# Helix 1 and Helix 3 of a Three-Helix Minibinder on an HPt Domain

## Sequences and site

The target is an HPt domain-containing protein from Thalassotalea. HPt domains typically relay phosphoryl groups in bacterial signalling.

Target sequence: MEHLNTQIISEYTKALGKDVFLQTIDLYEQQAATYFTHLAEAVAKADYHAWQQHCHIMKSAAGNVGLNSLHQLLGSVEYSKDDFSQLNNELLKMRELHQLSLVELKKWLA

Starting binder sequence: MSFREKFEKLIKLFKRYFQQFLKAAANNPDKFKELRKKLISLIKELEEFIEKIEEEIEEEDEEDKEEFEAEIEFVLEMFKIIYKAIKKLE

Co-folded model of the target and the binder:
């Protein structure tokens, strides 16, 4: 599965320029640090409501900037009833996929 | 209509016009100008709507307020970036 929604990103950069799109990515990266902190807190507190809430928020942000695989992963676990050791493993996958997706994006735009 | 429902409706409308705007930028100058105006108007409407929500939510549910404010913060900052870019286009 492609990590990026290249059609949306290409349409964005053609209409508004690569620099404007990269500004939205910078905003996403700053917010993602907060999203990951809140998800880690939900795991630590064993709080399914907070987990679902912050997966939903992060899923929307990822989708808006064309991070397709991360958007799908967040959606797949948003309503999960797995125990929190398993959800912590999903969080580790999210962190890895987030970094891989941003590397792929910046390489693709270069 | 609840505030969350109205917010989601406005975001959905913005996304629809934004996608059309991006496609028109390459190949339809008149539609591009029309959609640029619609996007600017929607951003202003969303900003006014959010100010109203912040006044009303302060008196209700702290937990729902925190969640909603986090969603709003990202959307508003993203709109500021897009708005500045759209205003430069003629």
């Amino acid at each position: 599965m492609e990590h990026l929604n290249t059609q949306i990103i290409s349409e964005y950069t053609k209409a508004l320029g690569k620099d404007v799109f990269l500004q939205t990515i910078d905003l996403y990266e700053q917010q993602a640090a907060t999203y990951f902190t809140h998800l880690a807190e939900a795991v630590a507190k064993a709080d399914y409501h907070a987990w679902q809430q912050h997966c939903h928020i992060m899923k929307s942000a990822a989708g808006n900037v064309g991070l397709n695989s991360l958007h799908q992963l967040l959606g797949s676990v948003e309503y999960s009833k797995d125990d929190f050791s398993q959800l912590n493993n999903e969080l580790l996958k999210m962190r890895e996929l987030h970094q891989l997706s941003l590397v792929e994006l910046k390489k693709w735009l270069a | 209509m609840s505030f969350r429902e109205k917010f989601e409706k406005l975001i959905k409308l913005f996304k629809r016009y934004f996608q059309q705007f991006l496609k028109a930028a390459a190949n339809n100058p008149d539609k591009f100008k029309e959609l640029r105006k619609k996007l600017i108007s929607l951003i202003k409407e969303l900003e006014e709507f959010i100010e109203k929500i912040e006044e009303e939510i302060e008196e209700e549910d702290e937990e729902d307020k925190e969640e909603f404010e986090a969603e709003i913060e990202f959307v508003l900052e993203m709109f500021k970036i897009i708005y500045k870019a759209i205003k430069k286009l003629e």

All structures and outcomes below are computed, not measured; they are plausible expectations from a structural model that no experiment has tested.

The site is a helical surface of the target. Nonpolar side chains (L16, V20, L27, I57, A61) lie among aromatic ones (Y12, Y28, Y35), polar ones (Q23, Q31, Q53, S60, N64) and several histidines (H38, H49, H54, H56). The starting binder meets it with two of its three helices. On helix 1, binder residues F18, F21 and L22 reach target Y12, L16 and E11, while K23 sits by E11 and A25 by A15. On helix 3, binder F74 is the broadest contact, touching target L27, Y28, Q31 and A61. Around it, E67 meets Q53, E71 meets I57, E77 meets L27, M78 meets T24, I81 meets Q23, T24 and L27, and A85 meets V20.

## The start of helix 1 and the middle of helix 3

The first design makes one change, E5K, near the start of binder helix 1. E5 has no lasting contact with the target, and the change swaps a negative charge for a positive one. Predicted affinity is essentially unchanged, so the starting design remains the running best. The model does not place K5 reliably; a position with no target neighbor probably has little to gain or lose.

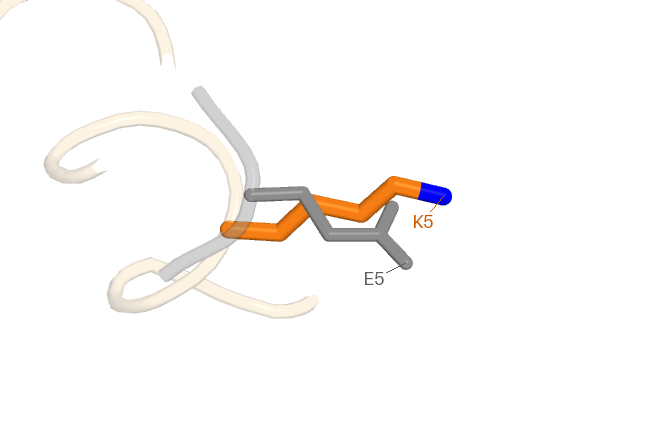
*E5K on the binder, old side chain gray and new one orange; no target residue is close enough to be drawn. In every panel, a dashed line is a polar contact in that particular model; the description keeps to bonds found in a majority of the models.*

The next design combines R16K + K33N + A70L, on binder helices 1, 2 and 3 respectively. None of the three original residues holds a steady contact with the target. This design outperforms the starting one in silico and becomes the running best. L70 now lies against target H38, and the unchanged binder E73 gains a hydrogen bond and close contact with target Q31. The larger nonpolar side chain at 70 probably helps, though the three changes are not separated.

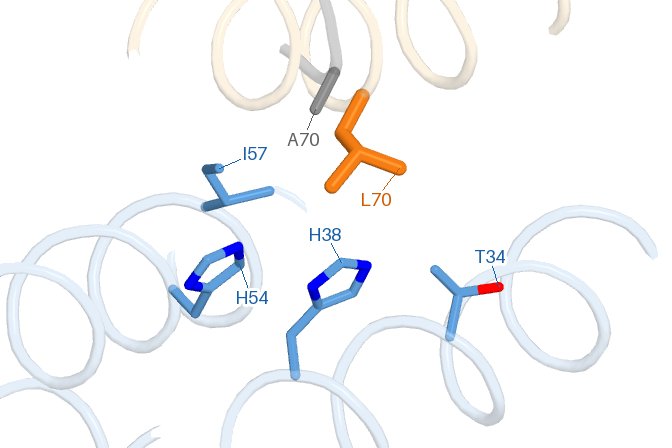
*A70L on the binder, near target T34, H38, H54 and I57.*

## Around F74 on helix 3

F74L + E77S alters two neighbors on binder helix 3. F74 covers target L27, Y28, Q31 and A61, and E77 also rests on L27. The modelled interaction becomes far weaker, and the running best stands. Neither new side chain is placed reliably, so new contacts cannot be read. Leucine keeps F74 nonpolar but removes its aromatic ring, a likely part of the loss; E77S may contribute too.

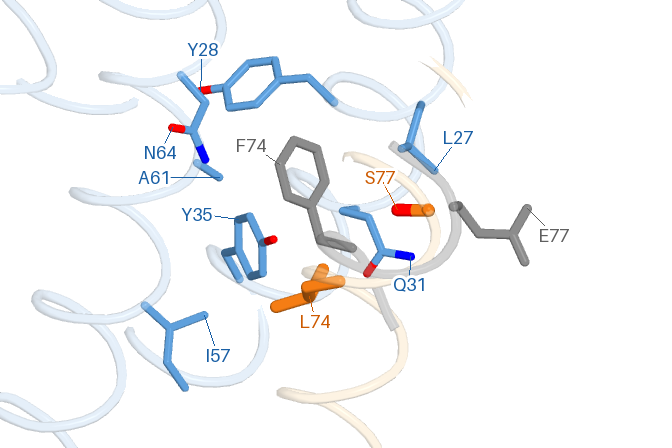
*F74L + E77S laid onto the earlier design's pose, with target L27, Y28, Q31, Y35, I57, A61 and N64.*

E63A + F74L pairs the same leucine with a change near the start of binder helix 3. E63 hydrogen-bonds to target H49 but also lies near target D47, which carries the same negative charge; F74 has the contacts just described. Predicted affinity falls sharply, and the running best is kept. The model gives no dependable position for A63 or L74. Alanine cannot make the side-chain hydrogen bond to H49, but the pair does not show how much that matters beside the missing ring.

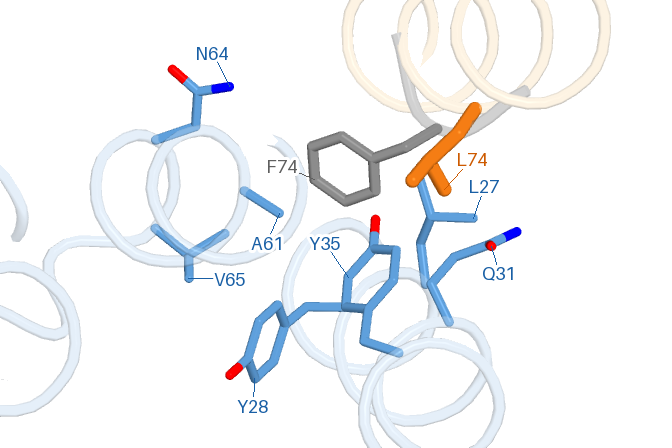
*F74L laid onto the earlier design's pose, with target L27, Y28, Q31, Y35, A61, N64 and V65.*

L22V + E73T + F74L reaches across both binder helices. L22 touches target E11 and Y12, E73 bonds to and rests on Q31, and F74 fills its usual place by L27, Y28, Q31 and A61. This design underperforms the running best in silico by a wide margin and is not carried forward. Its new side chains have no trustworthy placement. All three are smaller than the residues they replace, so lost contact area is a reasonable inference, with no way to divide the blame.

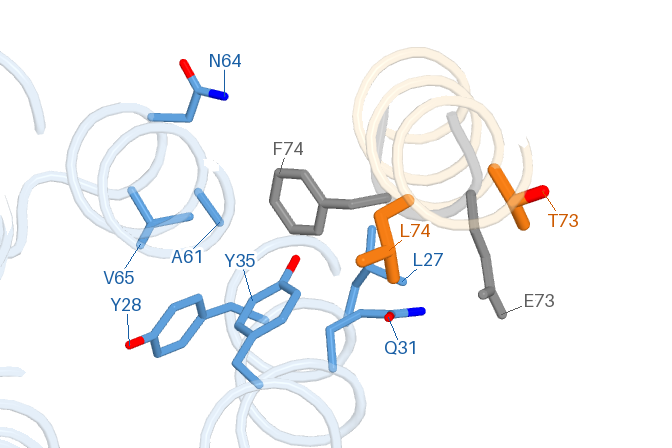
*F74L and E73T laid onto the earlier design's pose, with target L27, Y28, Q31, Y35, A61, N64 and V65.*

L70S + F74N + M78V changes three contact positions on binder helix 3. L70 lies on target H38, F74 on L27, Y28, Q31 and A61, and M78 on T24 and N64. The result is a large predicted loss, leaving the running best in place. None of the replacements settles into a reliable position. Serine and asparagine put polar groups where nonpolar side chains had been, which probably suits the surface around L27 and A61 poorly.

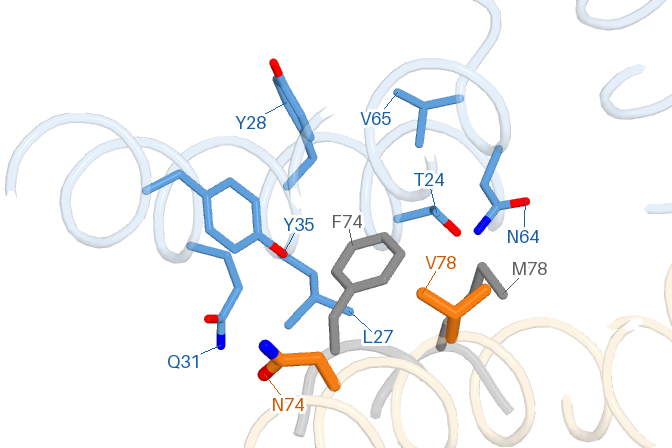
*F74N and M78V laid onto the earlier design's pose, with target T24, L27, Y28, Q31, Y35, N64 and V65.*

## Positions 70 and 81, with neighbors on both helices

L70Q tests one position on binder helix 3, where L70 rests against target H38. Predicted binding is weaker, a plain loss rather than a drastic one, and the running best is unchanged. Q70 has no firm placement. Because nothing else differs, the loss belongs to this change: glutamine is similar in length to leucine but polar, so the site probably prefers a nonpolar side chain here.

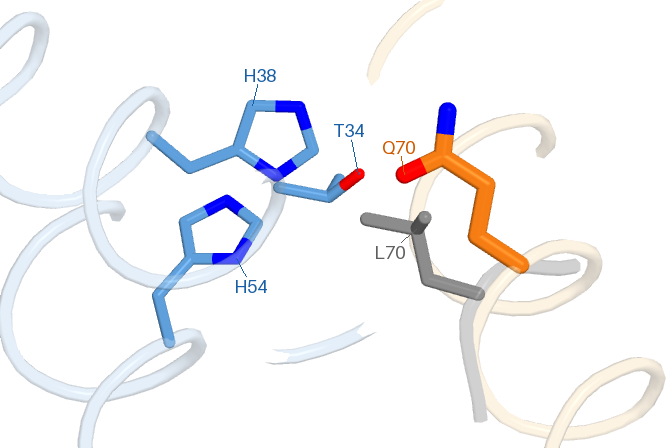
*L70Q on the binder, near target T34, H38 and H54.*

I81Q is another single change, further along binder helix 3, where I81 touches target Q23 and L27. Predicted affinity drops by a large amount, so I81 stays in the running best. The model cannot position Q81 with confidence. Glutamine is polar where isoleucine is nonpolar, and the likeliest cost is placing that polar group beside L27.

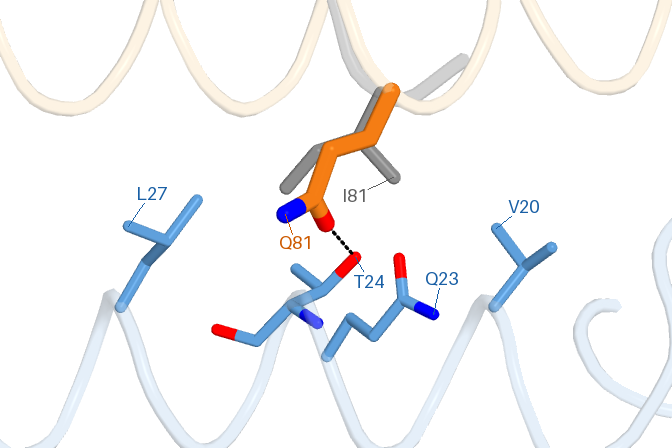
*I81Q on the binder, near target V20, Q23, T24 and L27.*

A25L + D64F + E73S spans both contact helices of the binder. A25 sits on target A15, D64 makes only slight contact with H49, and E73 bonds to and rests on Q31. The modelled interaction gets weaker, and the running best is retained. No new side chain is placed reliably. Serine is shorter than glutamate and uncharged, so losing the Q31 contact is one possible cause, but the other two changes could matter as much.

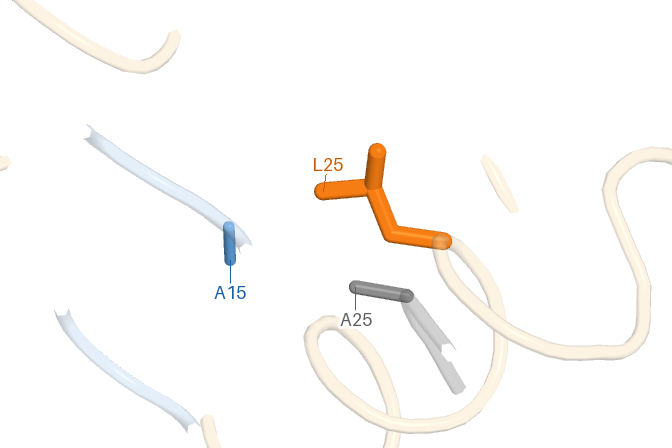
*A25L on the binder, near target A15.*

F21L + I81Y + I82S changes one residue on binder helix 1 and two on helix 3. F21 lies on target L16, I81 on Q23 and L27, and I82 just grazes Y12. Predicted binding is far weaker, and the running best carries on. The positions of the new side chains are unresolved. Tyrosine is bulkier than isoleucine and serine is smaller and polar, so a poorer fit on helix 3 is likely, though F21L cannot be excluded.

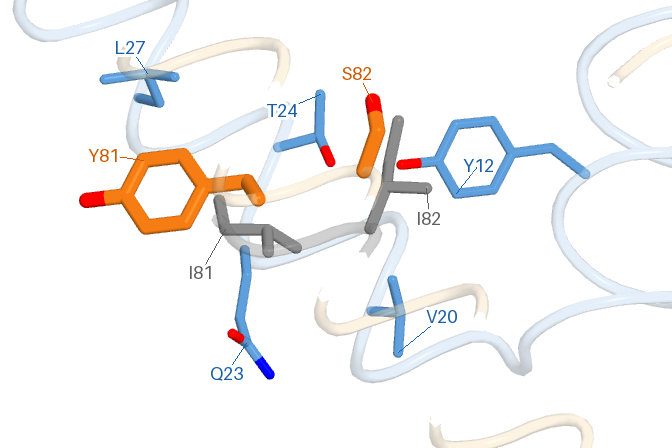
*I81Y and I82S laid onto the earlier design's pose, with target Y12, V20, Q23, T24 and L27.*

## Position 15 and the helix 3 contacts

K15E reverses a charge on binder helix 1, where K15 hydrogen-bonds to target S60. Predicted affinity rises, and E15 enters the running best. The new residue only brushes target N64. Elsewhere, binder L70 gains contact with target Y35, while binder M78 loses T24. The contacts do not explain the gain, since a hydrogen bond disappears and little replaces it locally.

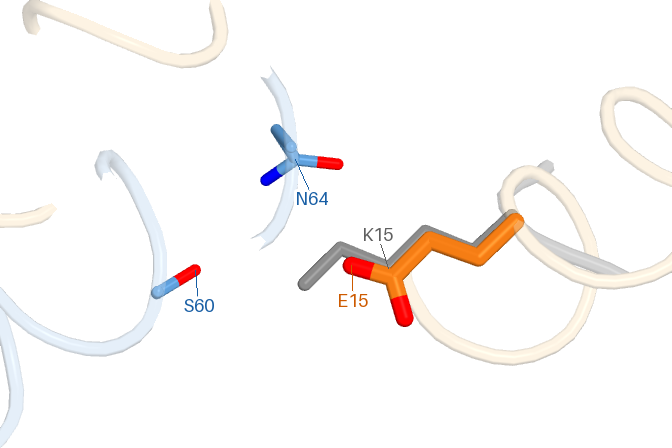
*K15E on the binder, near target S60 and N64.*

E15L + L70R + E77Q works from that new background. E15 lightly touches target N64, L70 now reaches T34, Y35, H38 and I57, and E77 rests on L27. The design shows a large predicted loss and is set aside. Its new side chains lack a dependable placement. Arginine brings a positive charge to a spot held by a nonpolar leucine, a probable contributor, but the other changes are not isolated.

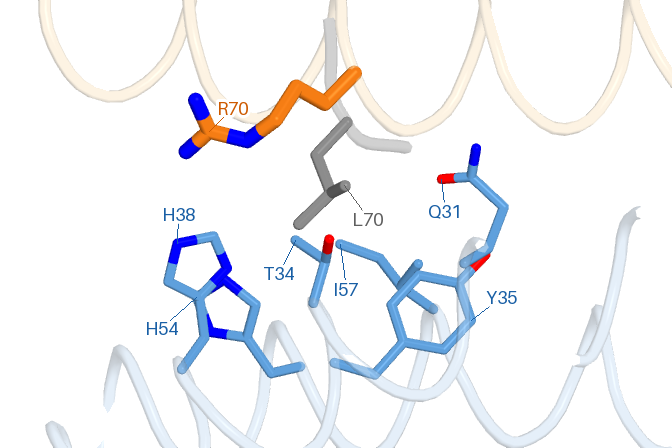
*L70R laid onto the earlier design's pose, with target Q31, T34, Y35, H38, H54 and I57.*

E15R + E71F + F74T again touches both contact helices. E15 has its slight contact with target N64, E71 lies on I57, and F74 covers L27, Y28 and A61. In silico, this design falls far below the running best, which stands. Nothing about the new contacts can be read confidently. Threonine has neither the ring nor the bulk of phenylalanine, a likely cost at 74; the effects of R15 and F71 remain unknown.

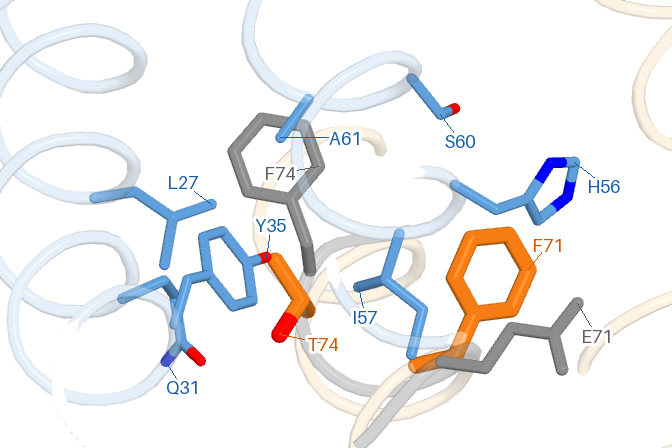
*F74T and E71F laid onto the earlier design's pose, with target L27, Q31, Y35, H56, I57, S60 and A61.*

L22E + L70T + F74I alters three nonpolar contact residues of the binder. L22 meets target E11 and Y12, L70 meets T34, Y35, H38 and I57, and F74 meets L27, Y28 and A61. The modelled interaction weakens greatly, so none of these changes is kept. The replacements have no reliable placement. E22 would bring a negative charge toward the target's own acidic E11, which probably hurts, alongside whatever T70 and I74 cost.

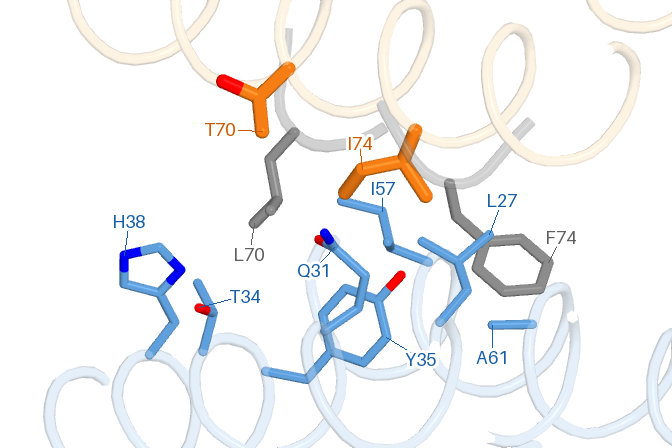
*F74I and L70T laid onto the earlier design's pose, with target L27, Q31, T34, Y35, H38, I57 and A61.*

## Position 67 and the outer contacts

E67L is a single change on binder helix 3, where E67 makes faint contact with target H49, Q53 and I57. Predicted binding is stronger, and L67 joins the running best. The leucine now sits firmly against target Q53 and H54. Replacing a charged side chain with a nonpolar one probably allows closer contact here.

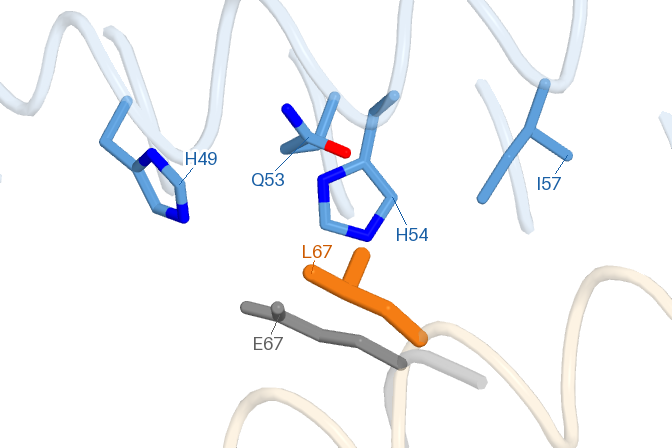
*E67L on the binder, near target H49, Q53, H54 and I57.*

I11M + Y83H + I86A changes one residue on binder helix 1 and two toward the end of helix 3. I11 and Y83 have no steady target contact, and I86 only skims L16. The design outperforms its predecessor in silico and becomes the running best. M11 grazes target S60, H83 touches nothing steadily, and A86 still skims L16. Larger shifts occur elsewhere: binder E63 rests on H49 and E71 hydrogen-bonds to H56 and S60, while F18 and F21 lose L16 and L22 loses E11. The new hydrogen bonds may outweigh those losses, but no single change can be credited.

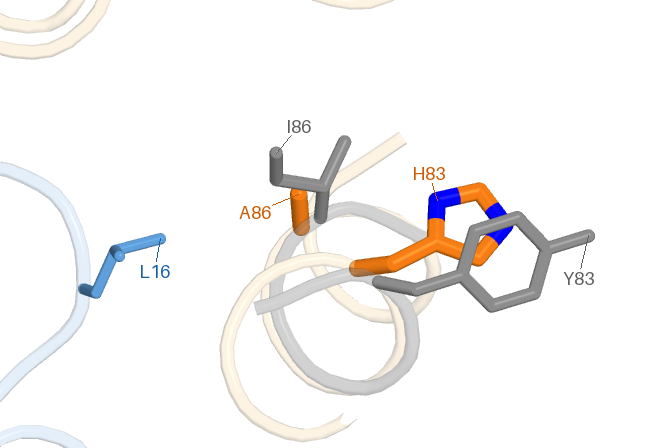
*I86A and Y83H on the binder, near target L16.*

E15K + F18L returns lysine to position 15 and shortens a nearby side chain on binder helix 1. E15 has no steady contact in this background, and F18 lies on target Y12. Predicted affinity rises again, and both changes are carried forward. K15 makes slight contact with target N64, and L18 has no steady contact. Binder L22 now reaches A15 and L16, and E71 sits closer to H56. The nonpolar contact of L22 may make up for that of F18, though the two changes are not separated.

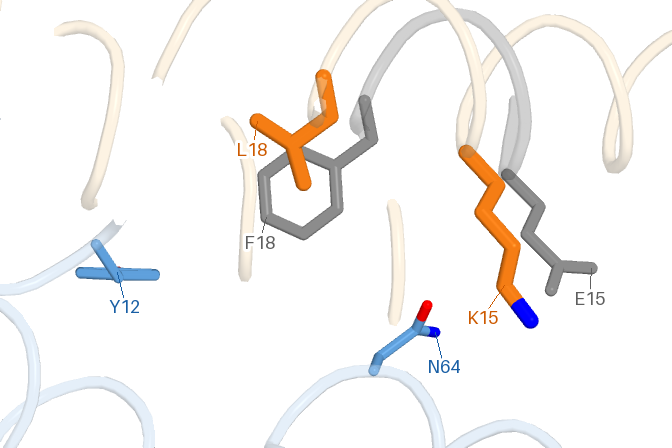
*F18L and E15K on the binder, near target Y12 and N64.*

This last design is the overall best, with a large predicted gain over the starting one.

Final binder sequence: MSFREKFEKLMKLFKKYLQQFLKAAANNPDKFNELRKKLISLIKELEEFIEKIEEEIEEEDEEDKELFELEIEFVLEMFKIIHKAAKKLE

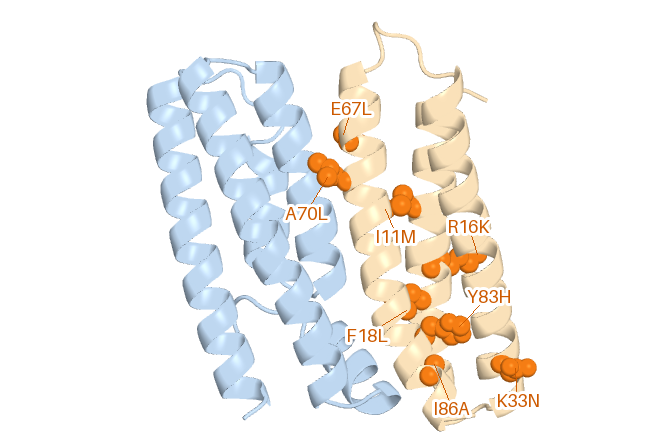
*The whole final complex, target pale blue and binder pale orange, with side chains that differ from the start as orange spheres.*

## What this target wants from a binder

The predictions favor a nonpolar stripe along binder helix 3, edged by acidic residues. At its center, F74 covers target L27, Y28 and A61. Leucine, isoleucine, threonine and asparagine all accompany large predicted losses there, which points to an aromatic ring, although each arrives with other changes. I81, against Q23 and L27, should stay nonpolar: glutamine alone is costly, and tyrosine fares badly in company. Leucine is favored at 70, where glutamine alone weakens predicted binding and serine, arginine and threonine appear only in losing combinations. Leucine also beats glutamate at 67, beside Q53, H56 and I57 in the final model.

Polar partners call for acids. In the final model, binder E63 bonds to H49, D64 to Q53, and E71 to H56 and S60. Keeping E71 and E77 looks prudent, but their replacements were never tested alone.

On helix 1, L22 meets Y12, A15 and L16; valine and glutamate there appear only in losing groups. K23 suits acidic E11 by charge, and small A25 fits beside A15, though the evidence for both is thin. Position 15 gives no simple rule, since lysine and glutamate each appear in improved designs. What the predictions most clearly advise against is a polar side chain at 70 or 81, and, with less certainty, losing the ring at 74.